# Designing a minibinder against a DUF995 protein

The target is a DUF995 domain-containing protein from unclassified Hydrogenophilales.

Target sequence: MKRLIMFCLLAISGSAWAASPLTTDQVKALIAGNSAAGFADALGKNYTAYYSPDGRLIQLLEGKPRRVGTWKITEDAQFCTKFPSESERCTKVVPAENGEYQRVKDDGMVTNTWKKFTKGNAYKY

Starting binder sequence: MSEDFELTPEELENARNFVEALKEKRPELYEKVIKKVGGDEKKAYELGYAFTQDDPEDHEKGFELLKKFIEENQ

The two are predicted to dock like this:
């Protein structure tokens, strides 16, 4: 009985306050027509990307050839990307520390951290 | 500073093969795609590129993903 009480007290510490996800309009304002410098958290690699206003994207992952895909934002504010031969990947976008943003899956896993946005196409390749 | 980017000739060839197969095998879906891009066949290739498959025998997988993408983006 005493162990359950201790565990319950630890569970109520409220450490899970997350920032509210961005709305559809906020994600669009952040992404559309802009370039990002980001970090692919699952791979431990930096990348750059450009998100064209017409829903295409180009990504240059460190050490890999460029790749082209599409993006969209759903009515429930999910940012979705699709590359050839891959499944579509949809995530919420949440504010993080230092003016950064994170792509977060439904299970809470962070897949990408956007560190800096630049207006326009900064892609050189 | 370019505001857009182009597919390479190889990427465009892959996109063309995929979209031409879409036009032949799934003409109703092709019509939705061409309508979405305002009748511009080059833009249909550019949109379709993201749904190409490594193996052309798997084109139907790409068609279903493209269908879902179009329907969710309406």
């Amino acid at each position: 009985m005493k162990r359950l009480i201790m565990f319950c007290l630890l569970a109520i510490s409220g450490s899970a306050w997350a920032a509210s996800p961005l709305t559809t309009d906020q994600v669009k304002a952040l992404i559309a027509g802009n370039s990002a410098a980001g970090f692919a958290d699952a791979l431990g690699k930096n990348y750059t990307a450009y998100y064209s206003p017409d829903g295409r994207l180009i990504q240059l992952l460190e050490g890999k050839p460029r790749r082209v895909g599409t993006w969209k934002i759903t009515e429930d504010a999910q940012f979705c990307t699709k590359f050839p031969s891959e499944s579509e990947r949809c995530t919420k976008v949440v504010p993080a520390e230092n003016g950064e943003y994170q792509r977060v899956k439904d299970d809470g896993m962070v897949t990408n951290t956007w560190k800096k946005f630049t207006k326009g196409n900064a892609y050189k390749y | 500073m370019s505001e857009d980017f182009e597919l390479t000739p190889e990427e465009l060839e892959n996109a063309r093969n995929f979209v031409e197969a879409l036009k032949e095998k799934r003409p109703e879906l092709y019509e939705k795609v061409i309508k979405k891009v305002g009748g511009d066949e080059k833009k249909a290739y550019e949109l379709g590129y993201a749904f190409t498959q490594d193996d052309p025998e798997d084109h139907e997988k790409g068609f279903e993903l493209l269908k879902k993408f179009i329907e969710e983006n309406q």

All structures and effects on binding here are computed, reflecting a prediction model's judgment of the interface rather than any measurement.

## The binder's N-terminal loop and nearby helices

What happens when the binder takes Tyr49 to Lys and Asn73 to Gln? Tyr49, in helix 3, rests against the target's Val68 and Pro84, while Asn73, in the tail, meets its Lys72.

Result: The pair is predicted to diminish binding sharply, and the binder cannot be placed with confidence. Lysine probably makes a poor replacement for a ring on that nonpolar patch, though the tail substitution may contribute.

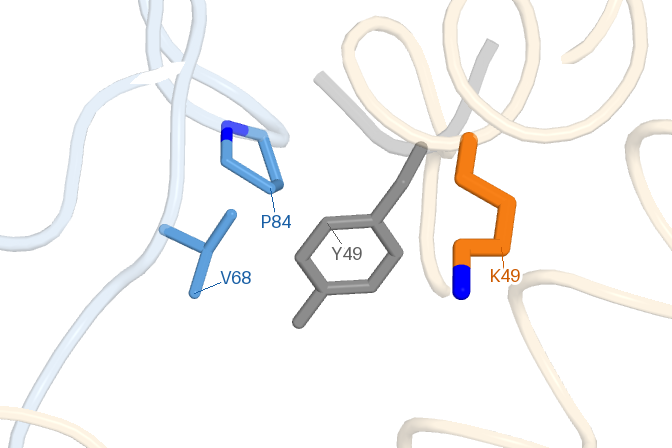
Tyr49 to Lys, overlaid on the earlier pose, with the old side chain gray, the new one orange and the target's Val68 and Pro84 blue. Here and below, any dashes link polar atoms that lie close in one sampled model; only those that persist from model to model count as bonds in the text.

What about Ser2 to Lys, Phe5 to Trp and Phe51 to Leu? In the binder's N-terminal loop, Ser2 has no steady partner, while Phe5 nestles among the target's Tyr50, Arg56, Leu57, Ile58 and Val68. Phe51, in helix 3, touches target Lys82.

Result: The modelled interface deteriorates greatly, leaving no reliable pose. Tryptophan may be too bulky for the Phe5 site, but the three effects cannot be separated.

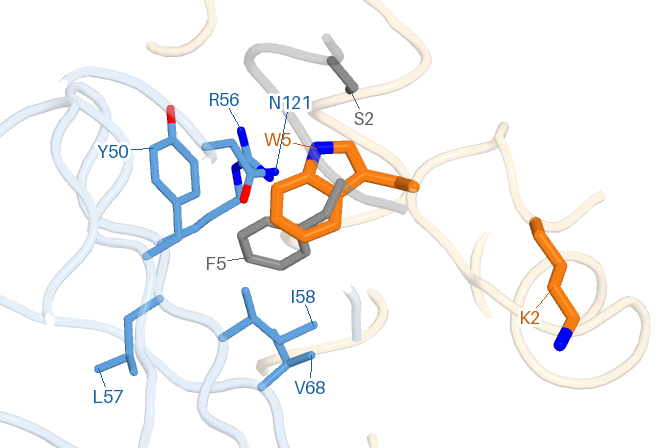
Phe5 to Trp and Ser2 to Lys, with target residues including Tyr50, Arg56 and Ile58.

How does the binder fare with Phe5 to Glu, Glu11 to Leu and Thr52 to Phe? Phe5 covers the target's strands around Ile58, Glu11 in helix 1 forms a salt bridge with target Arg66, and loop residue Thr52 makes a backbone hydrogen bond with target Ser85.

Result: The modelled interaction gets much weaker, with no dependable placement. Putting a charge on a largely nonpolar patch and removing a salt bridge are both plausible costs.

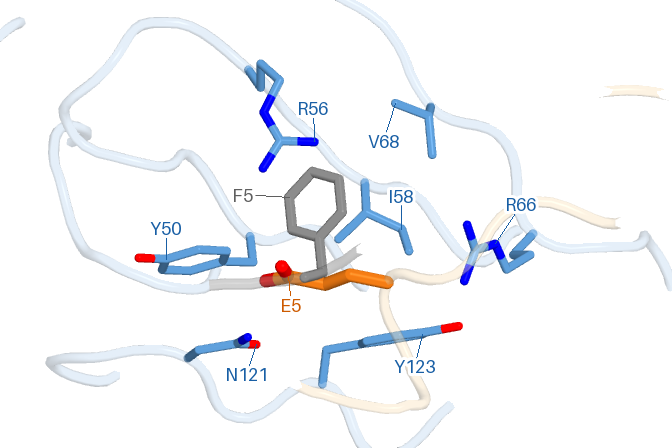
Phe5 to Glu, overlaid on the earlier pose near the target's Tyr50, Arg56, Ile58 and Val68.

What follows from Phe5 to Tyr, Glu46 to Met and Phe69 to Leu? The binder's Phe5 and helix 3 residue Glu46 both lean on target Arg56, the latter with a salt bridge. Phe69, in helix 4, lies against the target's Thr70 and Lys72.

Result: Predicted binding falls steeply, and the pose becomes uncertain. The added hydroxyl, the lost charge pair or the smaller side chain at 69 could each be responsible.

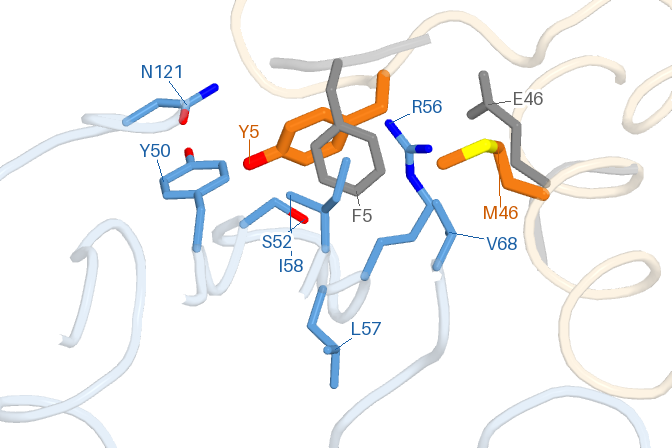
Phe5 to Tyr and Glu46 to Met, overlaid on the earlier pose near the target's Tyr50, Arg56 and Val68.

What does Glu11 to Phe do alone? It replaces the binder's salt-bridge partner for target Arg66.

Result: This substitution is predicted to diminish binding greatly, so the starting sequence remains the best design so far. No convincing pose emerges. Although a ring can stack against arginine, this site appears to prefer an opposite charge.

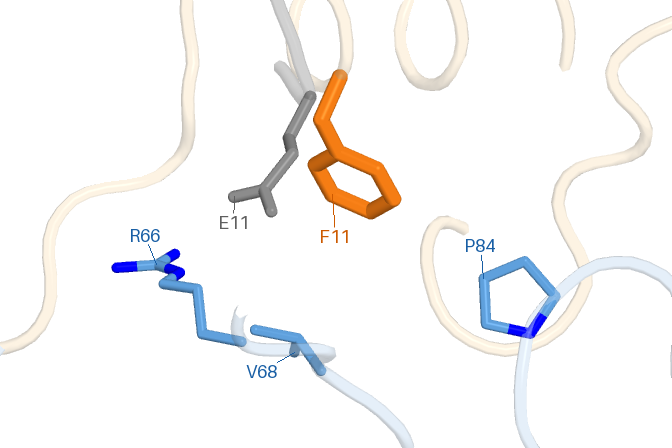
Glu11 to Phe, overlaid on the earlier pose beside the target's Arg66, Val68 and Pro84.

## The surface around target Lys82

What comes of Met1 to Ser and Ala50 to Gly? The binder's Met1 makes no lasting contact. Ala50, in helix 3, fits against the target's Gly69, Thr70 and Lys82, and its backbone hydrogen-bonds to that lysine.

Result: The modelled interface improves, and both substitutions are carried forward. Gly50 keeps the hydrogen bond but gives up the packing, while the binder's Glu72 now rests against target Lys72. These contacts do not clearly explain the gain.

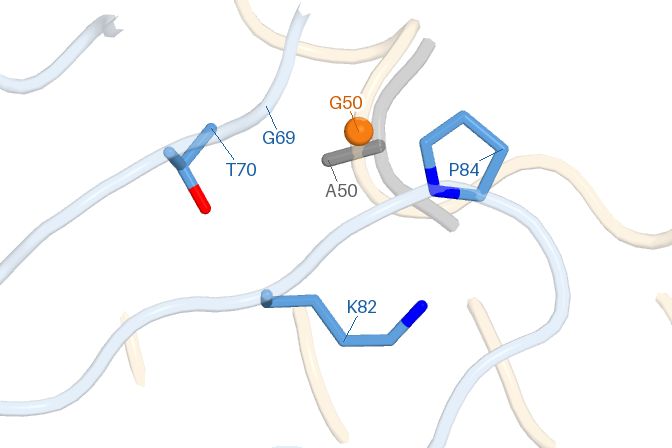
Ala50 to Gly beside the target's Gly69, Thr70, Lys82 and Pro84.

What if this new binder takes Glu11 to Met, Gly50 to Ala and Leu65 to Arg? Glu11 pairs with target Arg66, Gly50 hydrogen-bonds to target Lys82, and Leu65 in helix 4 touches the same lysine.

Result: The modelled interaction becomes far weaker and has no trustworthy pose. Likely costs are the lost salt bridge and a new positive charge near the target's lysine.

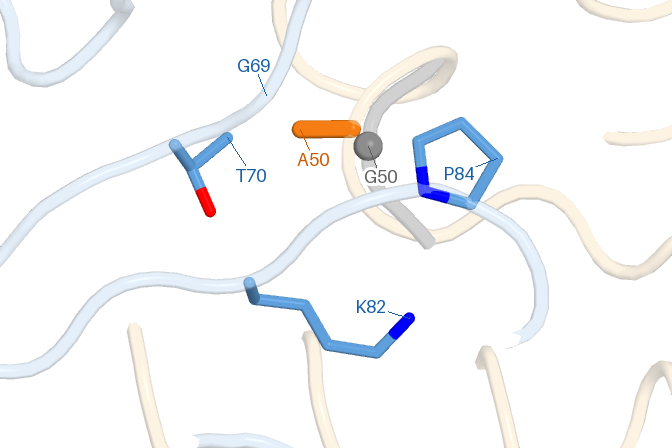
Gly50 to Ala, overlaid on the earlier pose near the target's Gly69, Thr70 and Lys82.

How do Phe51 to Tyr and Glu72 to Gln affect the binder? Phe51 now contacts the target's Thr70 and Lys82, and Glu72, in helix 4, forms a salt bridge with its Lys72.

Result: Together they are predicted to diminish binding severely, and the binder's position is unresolved. Both roughly preserve shape, so the trouble may lie in glutamine's missing charge or in accommodating tyrosine's hydroxyl.

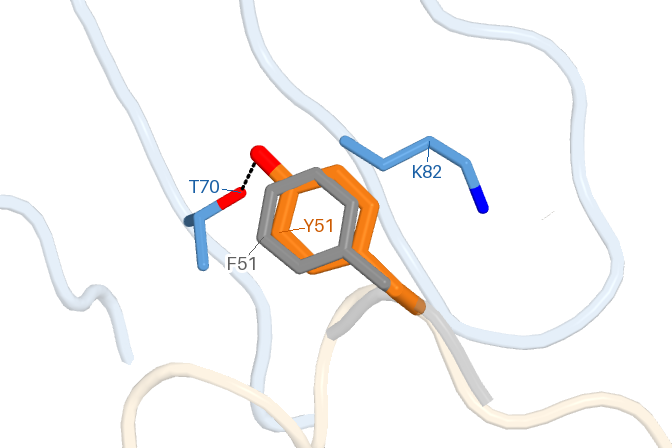
Phe51 to Tyr with the target's Thr70 and Lys82.

What about Gly50 to Ala by itself? The binder's glycine holds target Lys82 through a backbone hydrogen bond.

Result: Predicted binding is essentially unchanged, and the best design so far keeps glycine. Alanine retains the bond and restores packing against the target's Gly69, Thr70 and Lys82. Binder Asn73 gains contact with target Lys72, while binder Leu65 loses target Lys82. Either small residue seems to fit, so the earlier gain cannot simply be credited to glycine.

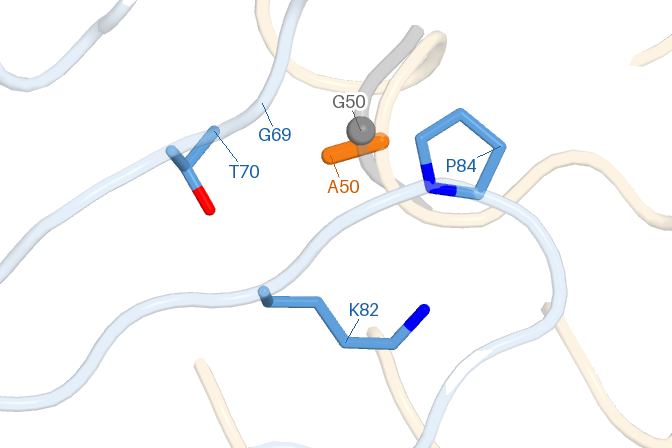
Gly50 to Ala beside the target's Gly69, Thr70, Lys82 and Pro84.

## The binder's loops and tail

What is the effect of Phe5 to Glu, Tyr49 to Gln and Gln53 to Phe? The binder's Phe5 and Tyr49 both cover target Val68, among other residues, while its loop residue Gln53 only grazes the target's Lys82 and Ser85.

Result: The modelled interface deteriorates badly, with no clear docking arrangement. Trading two rings for polar side chains probably strips away important nonpolar packing.

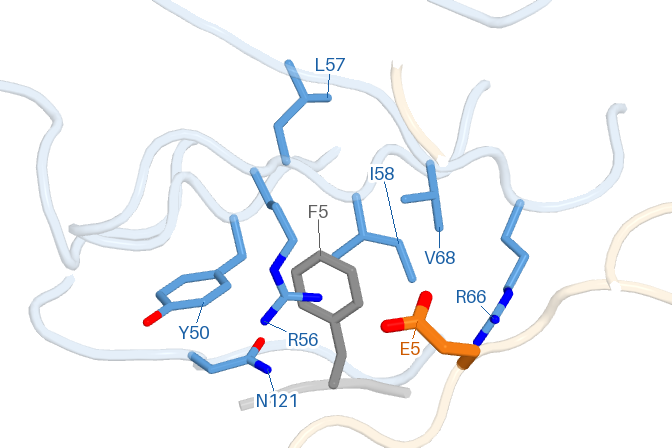
Phe5 to Glu, overlaid on the earlier pose near the target's Tyr50, Leu57, Ile58 and Val68.

Where do Glu6 to Ile and Phe51 to Val lead? The binder's Glu6 hydrogen-bonds through its backbone to target Arg66, and Phe51 lies on the target's Thr70 and Lys82.

Result: The modelled interaction gets much weaker, and the pose is unreliable. Valine may be too short to replace the ring, and isoleucine removes a negative charge near an arginine.

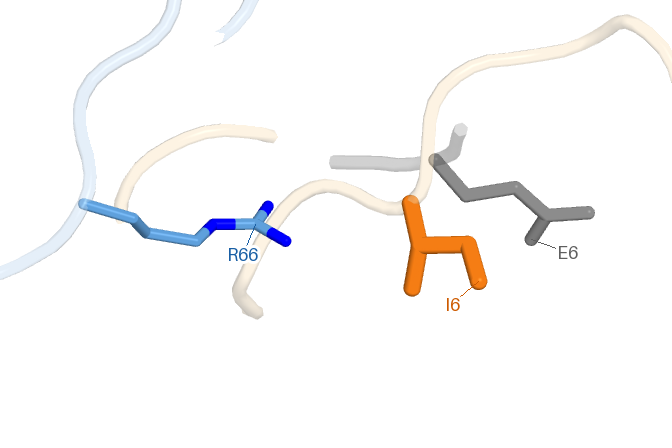
Glu6 to Ile, overlaid on the earlier pose beside the target's Arg66.

What does Asn73 to Phe do? In the best design so far, this tail residue only brushes the target's Trp71 and Lys72.

Result: The substitution is predicted to boost binding and is kept. Phe73 settles against the target's Asp54, Gly55, Trp71 and Lys72. Its broad ring likely covers surface that the small amide left open, with the target's glycine allowing a close approach.

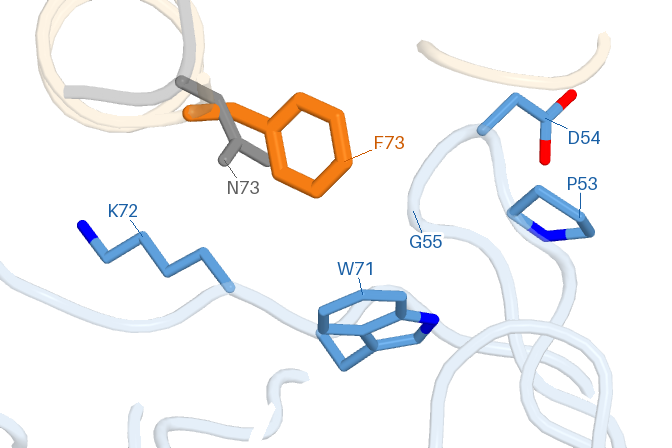
Asn73 to Phe with the target's Pro53, Asp54, Gly55, Trp71 and Lys72.

How does the binder respond to Phe5 to Tyr and Glu6 to Asp? Phe5 still occupies the patch around the target's Leu57 and Ile58, and the Glu6 backbone bonds to target Arg66.

Result: The modelled interface deteriorates sharply, leaving no credible pose. The patch may not accommodate a hydroxyl, or the shorter acid may alter the loop; this design alone cannot distinguish the two.

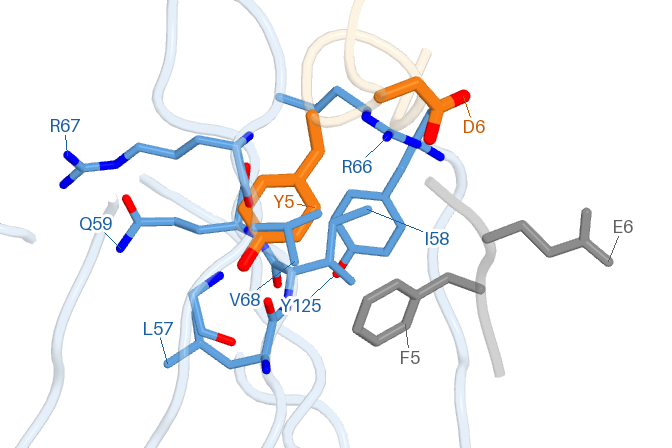
Phe5 to Tyr and Glu6 to Asp, overlaid on the earlier pose near the target's Leu57, Ile58, Arg66 and Val68.

What about Glu6 to Asp, Gly50 to Ala and Asp54 to Glu in the binder? The Glu6 and Gly50 backbones bond to the target's Arg66 and Lys82, respectively. Binder Asp54, in the loop after helix 3, hydrogen-bonds to target Ser85 through both backbone and side chain.

Result: The modelled interaction gets much stronger, and all three are carried forward. Asp6 and Ala50 keep the backbone bonds, and Ala50 again fits against the target's Gly69, Thr70 and Lys82. Glu54 scarcely reaches target Ser85, and binder Thr52 loses its bond there. Meanwhile, binder Glu3 gains hydrogen bonds to the target's Tyr50 and Arg56.

A better-anchored N-terminal loop may outweigh the losses, though no single substitution can take the credit. Since Asp6 is tolerated here, Tyr5 looks the likelier problem in the previous design.

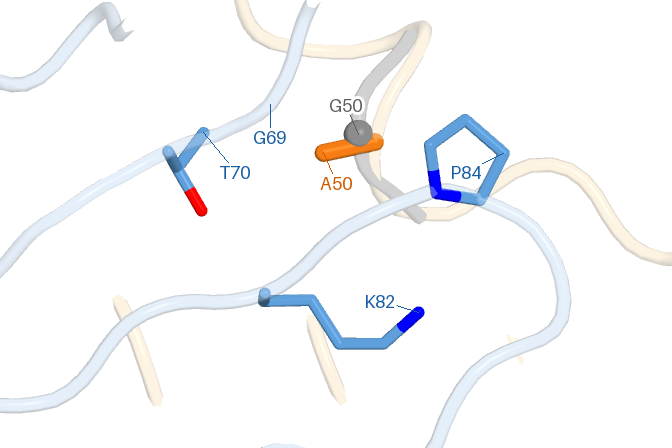
Gly50 to Ala with the target's Gly69, Thr70, Lys82 and Pro84.

## The helices facing target Asp54, Arg56 and Val68

What happens with Lys43 to Ile and Glu46 to Met in the binder's helix 3? Both old residues touch target Arg56, Lys43 bringing a like charge close and Glu46 forming a salt bridge.

Result: The pair is predicted to diminish binding greatly, with no secure placement. Any relief from charge repulsion seems outweighed, perhaps by the lost salt bridge, as may also have happened in the earlier design with Met46.

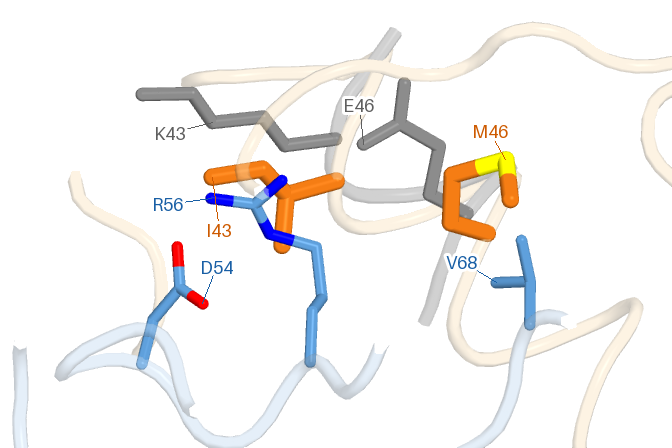
Lys43 to Ile and Glu46 to Met, overlaid on the earlier pose near the target's Asp54, Arg56 and Val68.

How does a binder with Glu46 to Arg, Leu47 to Tyr and Gln53 to His fare? Glu46 pairs with target Arg56, Leu47 lightly touches the target's Asp54, Arg56 and Thr70, and Gln53 skims its Ser85.

Result: The modelled interaction is far weaker, and its geometry is uncertain. Arginine facing arginine probably turns attraction into repulsion, although the bulkier tyrosine could also interfere.

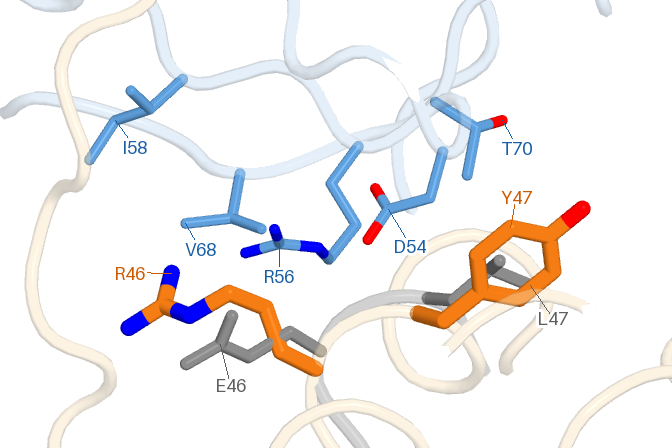
Leu47 to Tyr and Glu46 to Arg, overlaid on the earlier pose near the target's Asp54, Arg56 and Thr70.

What does Lys36 to Tyr bring? This lysine, in the binder's helix 2, makes only glancing contact with target Asp54.

Result: The modelled interface deteriorates greatly. Tyr36 hydrogen-bonds to the backbone of target Asp54, and the binder regains bonds to target Ser85 and packing between its Leu65 and target Lys82. However, binder Glu3 loses its hydrogen bonds to the target's Tyr50 and Arg56, and binder Val37 leaves target Asp54. Those losses, or removing a positive charge near an aspartate, may outweigh the new contacts.

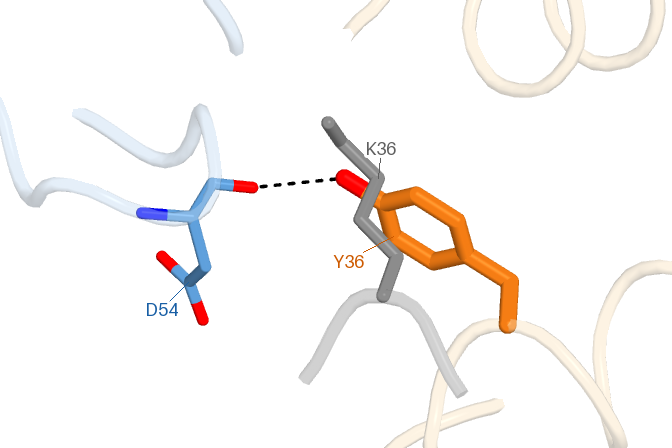
Lys36 to Tyr beside the target's Asp54.

What does Tyr49 to Gln do on its own? The binder's ring lies across the target's Val68 and Pro84.

Result: It is predicted to diminish binding steeply and is not kept. Gln49 hardly reaches target Pro84. The binder's Glu46, Leu47 and Thr52 gain contacts with the target's Val68, Thr70 and Ser85, respectively, but its Glu3 loses its hydrogen bonds and its Phe5 slips off target Tyr50. The ring probably both covers a nonpolar patch and helps seat the binder, consistent with the earlier Lys49 design.

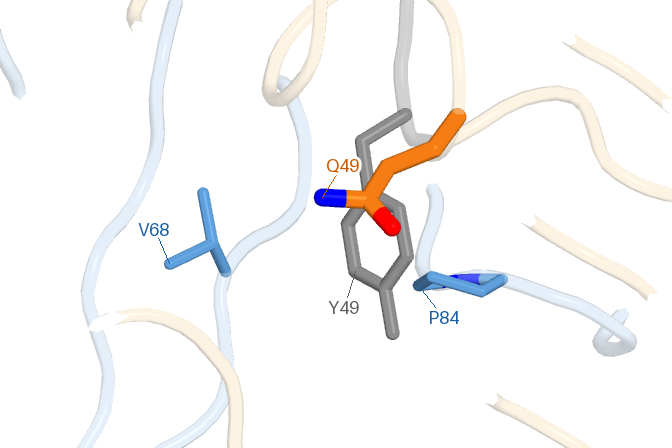
Tyr49 to Gln with the target's Val68 and Pro84.

## The whole interface

The best design overall carries Met1 to Ser, Glu6 to Asp, Asp54 to Glu and Asn73 to Phe, with position 50 back at alanine. Its interface is confidently modelled, and its predicted binding is far better than at the start.

Final binder sequence: SSEDFDLTPEELENARNFVEALKEKRPELYEKVIKKVGGDEKKAYELGYAFTQEDPEDHEKGFELLKKFIEEFQ

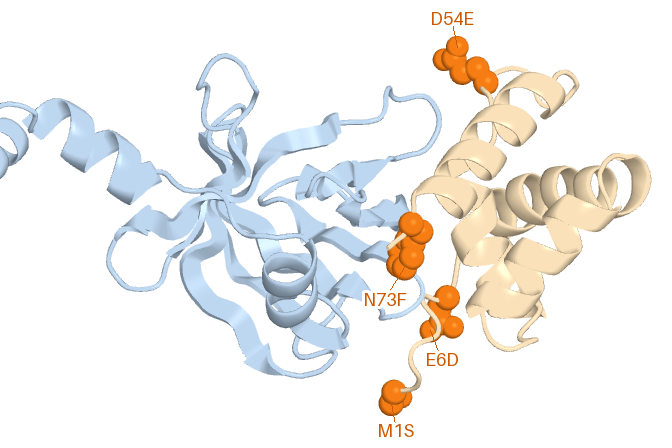
The final complex, with the target pale blue, the binder pale orange and side chains that differ from the start as orange spheres.

What does this target want from a binder? The predictions favor aromatic rings on its exposed strands and adjoining loops: Phe5 on the patch around target Ile58, Tyr49 across the target's Val68 and Pro84, and Phe73 by its Gly55 and Trp71. Single substitutions support Tyr49 and Phe73, whereas the case for Phe5, like that for Phe51 and Phe69 near target Thr70, rests on contacts and combined changes. At binder position 50, either alanine or glycine keeps the backbone bond to target Lys82.

The predictions also favor acidic binder residues opposite the target's positive charges: Glu11 at Arg66, Glu3 and Glu46 at Arg56, and Glu72 at Lys72, with Glu11 the only one tested alone. Hydrogen bonds to target Ser85 appear dispensable. The modelled results argue against neutralizing or reversing those acids, replacing Tyr49 with a flexible polar side chain, putting tyrosine at binder position 36, or exchanging Phe5 even for another aromatic residue.